A minibinder against a YdhG-like domain

A helical tyrosine marks this site on the target, a YdhG-like domain-containing protein from Alphaproteobacteria. Its ring offers a nonpolar face and its hydroxyl a hydrogen-bonding partner, while nearby loops carry lysine and arginine. All structures and binding effects described here come from computation, and none is measured.

Target sequence: MSNESPFAILSGLLRPYAPQMTVKADTGETYLLEEERSEPKPQMFGKAQIGKRYTSLHLMGVYCRPELLDGMSDALRKRMQGKSCFNFTKAEQIPRAELERLIRRCYESL

Starting binder, 85 residues: LTRAQLRRVVREFPEDVANLFENNVDYGSGGGGDEDEAAVARAAAAAVAAGELTDADIDRMVDFLEKHYPEMAENLYYALKRLEQ

The predicted pose of the binder on its target:
């Protein structure tokens, strides 16, 4: 039971927020939560996505509030690309507790 | 999105866009018959790393982004709009 894929882990970190959001995609390869704000348009909250090279977590909240990354571990920093994306190839690369706290901070900043 | 809006996304999120392209292509010799798209992804990464995107770089990145990631382009654009007030 410890053979969770990176996608299962990342989508699992997002799923607790679904009751407060719109689930725009829930496939075996994409899990996408959208905020219910209408102005200017509903915005992506977070997305877990299987790609050709890695499985990614996209968090729009860290783009808008980069200070939420203060104290980010080296393990997570190694996975960050650009302003809103974290890339993983293996489950053991995922700092679950740190990401859980980061996603919670993103949610609380709404 | 209009082409002007797509150009804004590329200018404001160059690293994020290059990352999307990297995750869209298979660089292995047997992984894809589309070497032109791998070349676009590599050129985007190089231009972004140099910190100097030409208009031609931006246009190629816009074409790739619109073709392969229209939904993510929209998400990035409206994130940008949210910050501009």
């Amino acid at each position: 039971m410890s053979n969770e894929s990176p996608f299962a882990i990342l989508s699992g970190l997002l799923r607790p927020y679904a009751p407060q959001m719109t689930v725009k995609a829930d496939t075996g390869e994409t899990y996408l939560l959208e905020e219910e704000r209408s102005e200017p348009k509903p915005q992506m909250f977070g997305k877990a996505q299987i790609g050709k090279r890695y499985t990614s977590l996209h968090l729009m909240g860290v783009y808008c509030r980069p200070e939420l990354l203060d104290g980010m571990s080296d393990a997570l920093r190694k996975r960050m690309q650009g302003k809103s994306c974290f890339n993983f190839t293996k489950a053991e690369q995922i700092p679950r507790a740190e990401l859980e706290r980061l996603i919670r901070r993103c949610y609380e900043s709404l | 999105l209009t082409r002007a809006q797509l150009r804004r996304v590329v200018r404001e999120f160059p690293e994020d866009v290059a990352n999307l392209f990297e995750n869209n292509v298979d660089y292995g010799s047997g992984g894809g018959g589309d070497e032109d798209e791998a070349a676009v992804a590599r050129a985007a990464a190089a231009a972004v790393a140099a910190g100097e995107l030409t208009d031609a770089d931006i246009d190629r990145m816009v074409d790739f982004l619109e073709k392969h990631y229209p939904e993510m382009a929209e998400n990035l654009y409206y994130a940008l709009k949210r910050l501009e007030q």

The first variant combines E22R and N75F. In the starting binder, E22 on helix 2 forms a salt bridge with target R53, while N75 on helix 5 touches target M44 and hydrogen-bonds through its backbone to Q43. Predicted binding is stronger, and this becomes the running best. R22 trades the salt bridge for hydrogen bonds with target R53 and Q81, and F75 lies against target L32, E34, Q43 and M44. The ring plausibly buries more nonpolar surface, although this comparison cannot separate the mutations.

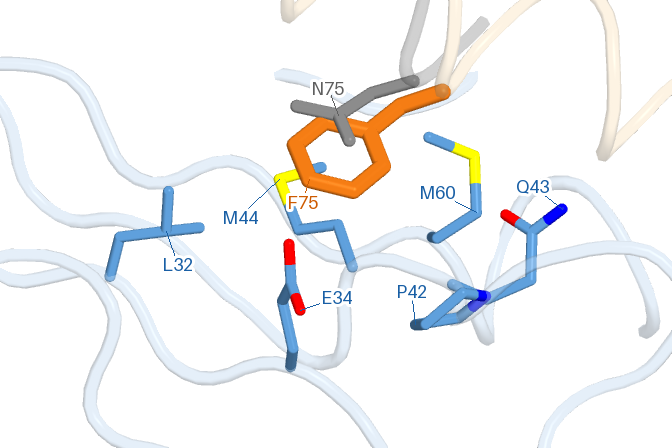
N75F near target L32, E34, Q43 and M44, with the old side chain gray, the new one orange and target residues blue. Throughout, dashed lines are the polar contacts of just the one model drawn; some don't hold up in repeat predictions, and the text doesn't count them.

A79N changes a helix 5 alanine that rests against target M60 and Y63, the helical tyrosine. The variant comes out behind in the prediction. Asparagine keeps both neighbors, but binder L76 loses target M60, suggesting that a larger, polar group disturbs this nonpolar patch.

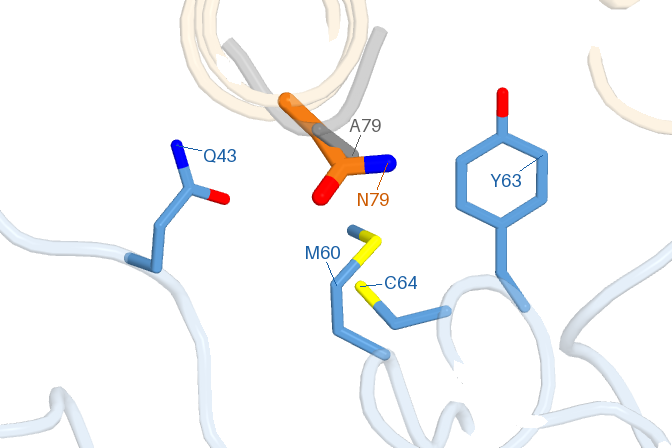
A79N beside target M60, Y63 and C64.

N23S shortens a helix 2 asparagine that touches target G51 and Y54 and hydrogen-bonds to S56 and the backbone of K52, R53 and Y54. Predicted binding is far weaker. No reliable placement of the binder emerges. Serine probably lacks the reach and the paired donor and acceptor that let an amide hold this loop.

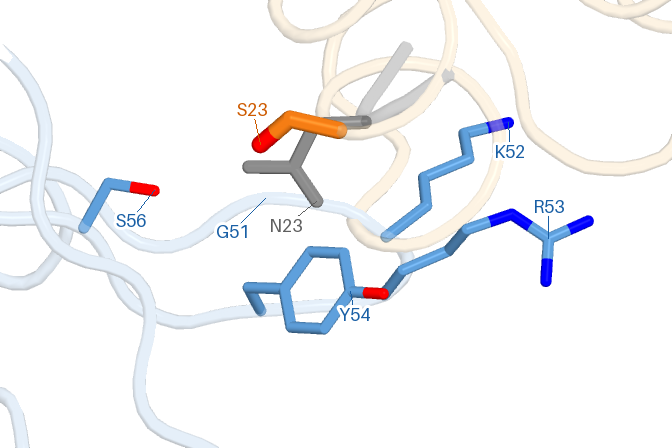
N23S, overlaid on the earlier pose, with target G51 through Y54 and S56.

R22E restores the original glutamate in place of the arginine bonded to target R53 and Q81. The variant is superior by the score and becomes the running best. The salt bridge to target R53 returns, so charge pairing is the likely benefit. Because only N75F now differs from the start, the gain so far belongs to the phenylalanine.

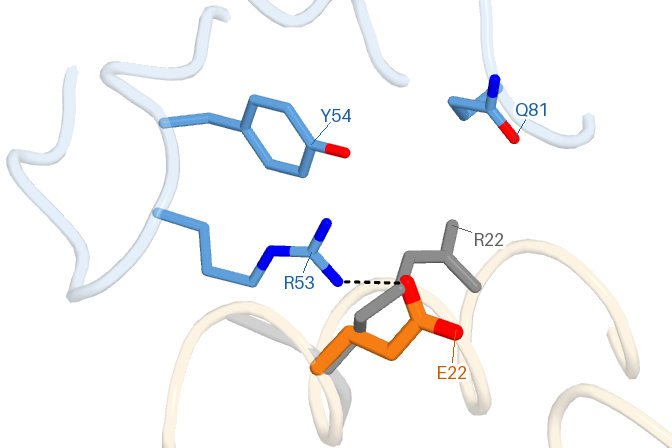
R22E near target R53, Y54 and Q81.

E15D shortens a helix 2 glutamate that only grazes target G82. The mutation is predicted to destabilize the complex. D15 still grazes G82, but binder E12 loses its hydrogen bond to target Y63 and its salt bridge to K83, and binder M72 leaves target H58. The local contact does not explain these distant changes.

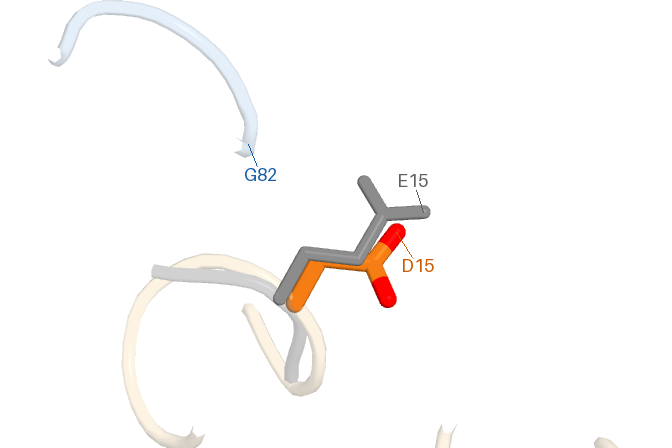
E15D beside target G82.

F13I and Y78V replace a loop phenylalanine lying against target Y63 and K83 and a helix 5 tyrosine lying against target P40 and K41. The variant is predicted to bind much more weakly. Its bound position is uncertain. Smaller, branched side chains may cover these surfaces poorly, but neither mutation can be blamed alone.

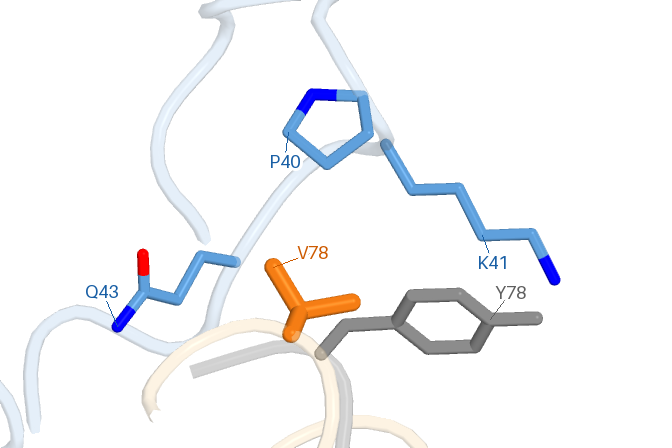
Y78V near target P40, K41 and Q43.

N19R, Y27R and R82L come together. N19 on helix 2 touches target Q81 and hydrogen-bonds to N87, loop residue Y27 leans on target R53, and R82 on helix 5 pairs with target E35 and touches Q43. The prediction puts this variant far behind. With no dependable model of the complex, lost polar bonds and added positive charge near basic loops both remain possible causes.

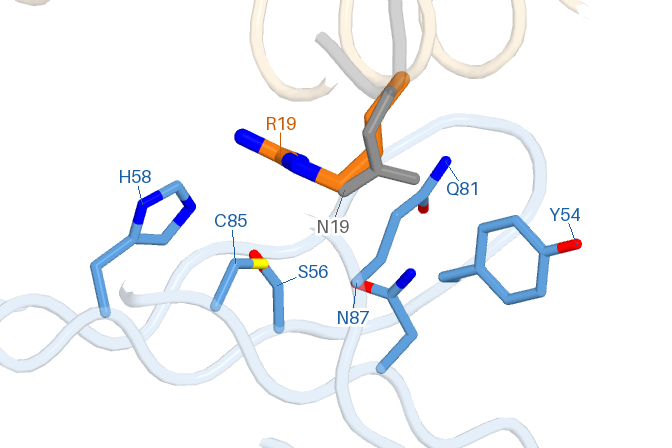
N19R among target Y54, S56, H58, Q81 and N87.

Y27F removes the hydroxyl from the loop tyrosine that leans on target R53. Predicted binding is essentially unchanged, and the running best keeps tyrosine. F27 has no persistent target contact, while binder E12 gains packing against target Y63. The contact at position 27 seems to contribute little.

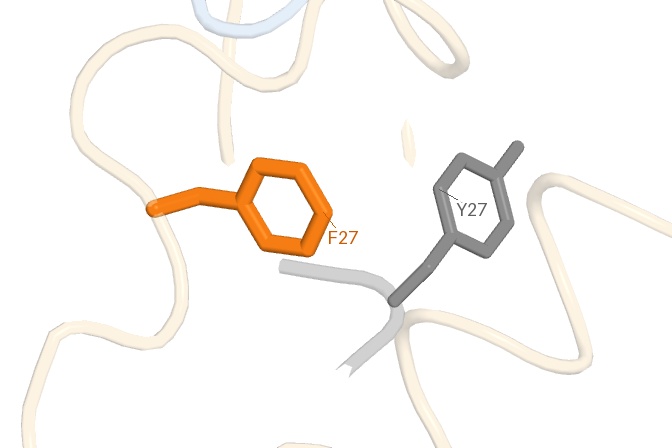
Y27F, with the old binder overlaid on the new pose and no target residue near enough to draw.

E22D, N23D and F75I alter the partner of target R53, the asparagine on the target loop around K52, and the ring beside target M44. The variant is markedly inferior by the score. D22 keeps the salt bridge, D23 loses the bond to target S56 and the backbone-to-backbone bond with K52, and I75 reaches only target M44. Binder E71, M72 and L76 also lose contacts, so the cost may be spread over both helices.

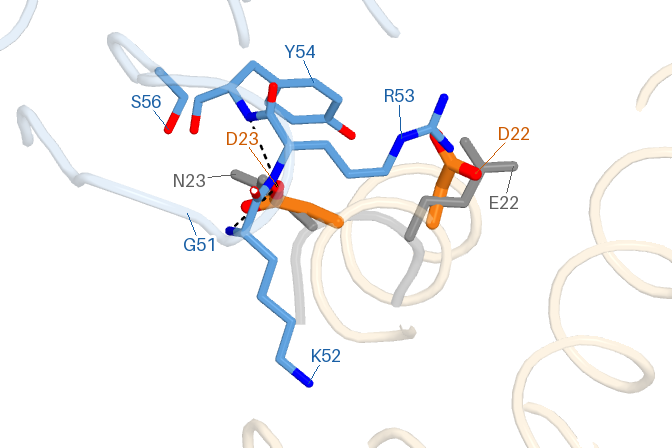
N23D and E22D with target G51 through Y54 and S56.

F13H, M72F and F75Q change the ring on target Y63 and K83, the helix 5 methionine on target M44 and H58, and the ring spanning target L32, E34, Q43 and M44. Together they are predicted to destabilize the complex greatly. No trustworthy arrangement is found. Added polarity at the ring positions or crowding at position 72 could be responsible.

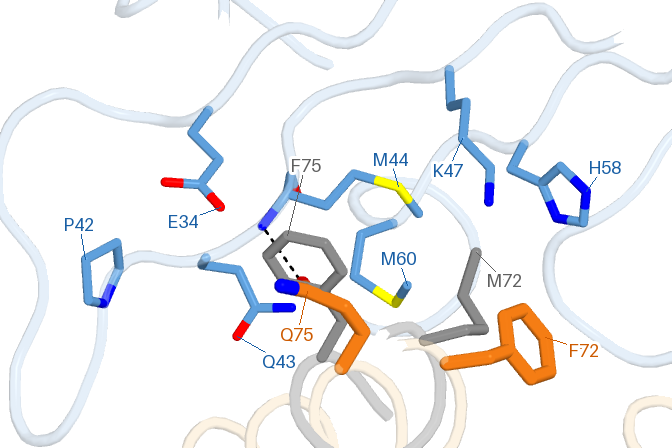
F75Q and M72F near target E34, Q43, M44 and H58.

F13M alone replaces the ring on target Y63 and K83 with a flexible, nonpolar chain. Predicted binding is much weaker. M13 retains Y63 but loses K83, and neighboring binder E12 loses its polar bonds to both. Hydrophobicity alone appears insufficient, and the flat ring may also help position E12.

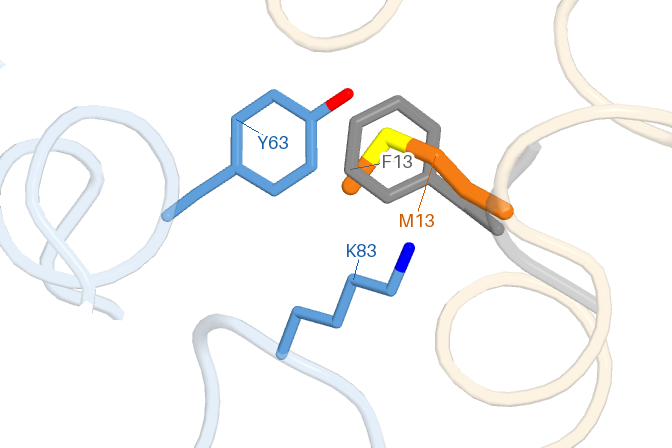
F13M beside target Y63 and K83.

E71Q neutralizes a helix 5 glutamate that pairs with target K24 but sits near the like-charged E34, and F75Y adds a hydroxyl to the ring touching that same E34. The variant comes out about level in the prediction and is not kept. Y75 preserves the ring's packing and hydrogen-bonds to target E34, while Q71 only brushes the target. Gains may offset losses, which include the contacts of binder E12 with target Y63 and binder M72 with target H58.

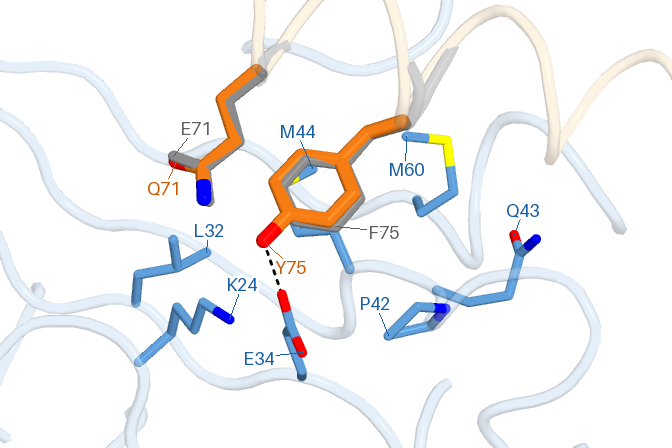
F75Y and E71Q near target K24, L32, E34 and M44.

E12R, F13H and E15D change the helix 1 glutamate bonded to target Y63 and K83, the ring on those same residues, and the glutamate grazing target G82. This variant falls far behind in the prediction. R12 scarcely reaches K83, H13 touches and hydrogen-bonds to Y63 but leaves K83, and D15 still grazes G82. Reversing a charge beside lysine and replacing the phenyl ring are both plausible costs.

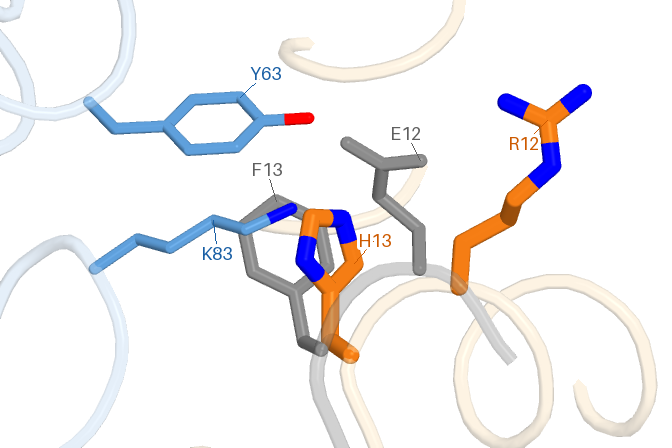
F13H and E12R beside target Y63 and K83.

E12I and E15L put nonpolar side chains in place of the glutamates at target Y63 and K83 and at G82. The variant is predicted to bind more weakly. L15 now rests against G82, but I12 keeps only its backbone hydrogen bond to K83. The new packing probably fails to repay the lost side-chain bonds.

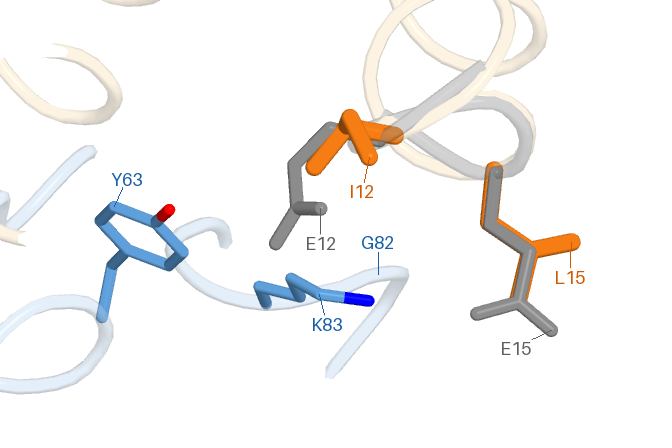
E12I and E15L near target Y63, G82 and K83.

E15D, Y69E and L76M change the glutamate near target G82, a loop tyrosine with no lasting target contact, and a helix 5 leucine on target M60. The combination is predicted to bind more tightly and becomes the running best. D15, E69 and M76 only brush target G82, K47 and M60, respectively. Binder E12 gains packing against target Y63 and binder M72 against target K47, while binder E71 loses its salt bridge. Since E15D alone is unfavorable, the benefit presumably involves the other mutations, perhaps through attraction between E69 and target K47, but the contacts do not settle this.

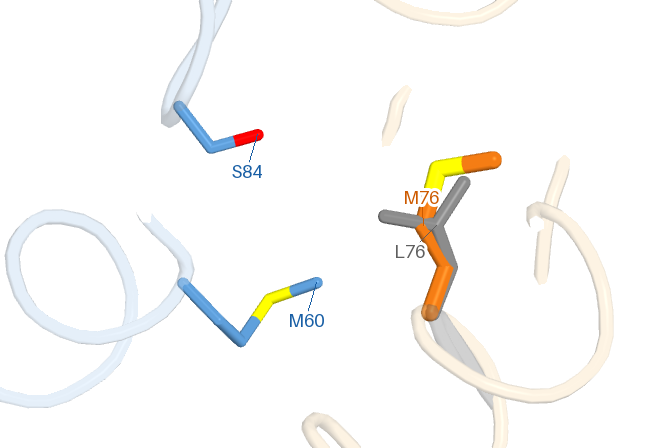
L76M near target M60 and S84.

F75T puts a small polar residue in place of the ring on target L32, E34, Q43 and M44. The variant is far inferior by the score. T75 touches target M44, M60 and Y63, binder D16 gains contacts with target Y63 and C85, and binder E12 loses Y63. This suggests that the binder shifts when the ring is absent.

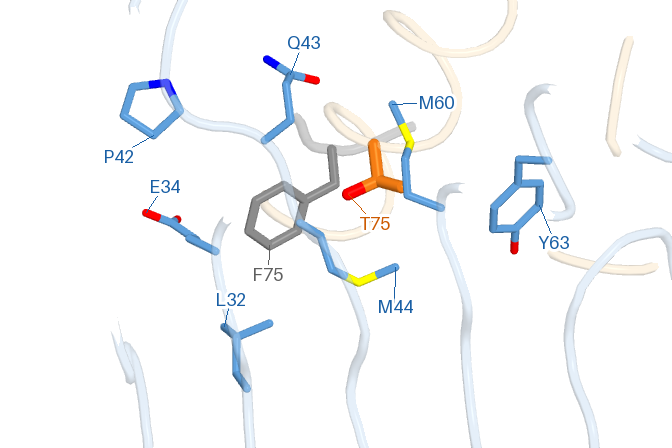
F75T among target L32, E34, M44, M60 and Y63.

E74D shortens a helix 5 glutamate in only glancing contact with target K41. Predicted binding is far weaker. The binder cannot be placed with confidence, and so slight a contact does not explain the loss. Aspartate's lower helix propensity is one possibility.

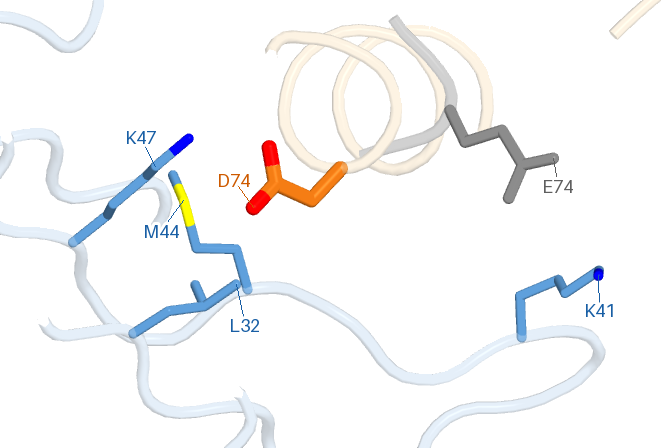
E74D, overlaid on the earlier pose, near target L32, K41, M44 and K47.

The best design overall carries E15D, Y69E, N75F and L76M. Its predicted binding is much stronger than that of the start, and its interface is modelled with confidence.

Final binder: LTRAQLRRVVREFPDDVANLFENNVDYGSGGGGDEDEAAVARAAAAAVAAGELTDADIDRMVDFLEKHEPEMAEFMYYALKRLEQ

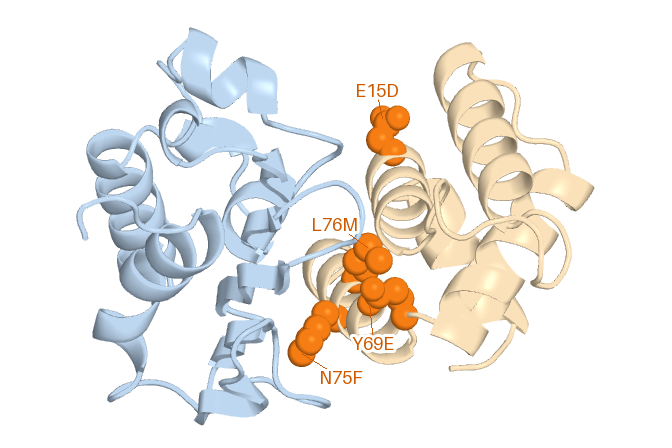
The whole final complex, with the target pale blue, the binder pale orange and side chains that differ from the start as orange spheres.

The predictions favor an aromatic ring at binder position 75, spread over target L32, E34, Q43 and M44, and phenylalanine at position 13 against target Y63 and K83. They favor asparagine at 23 to hydrogen-bond with the target's loop backbone, glutamates at 12 and 22 opposite target K83 and R53, and a small nonpolar residue at 79. Binder D16, N19 and R82 add polar bonds, and M72, Y78 and L83 add packing, although none of these is tested alone.

The predictions argue against removing the rings at 13 and 75, shortening residue 23 or 74, placing an amide at 79, or facing the target's basic loops with arginine. A lightly contacting position is not necessarily free to vary: position 27 tolerates the loss of a hydroxyl, whereas aspartate alone at 15 or 74 weakens predicted binding.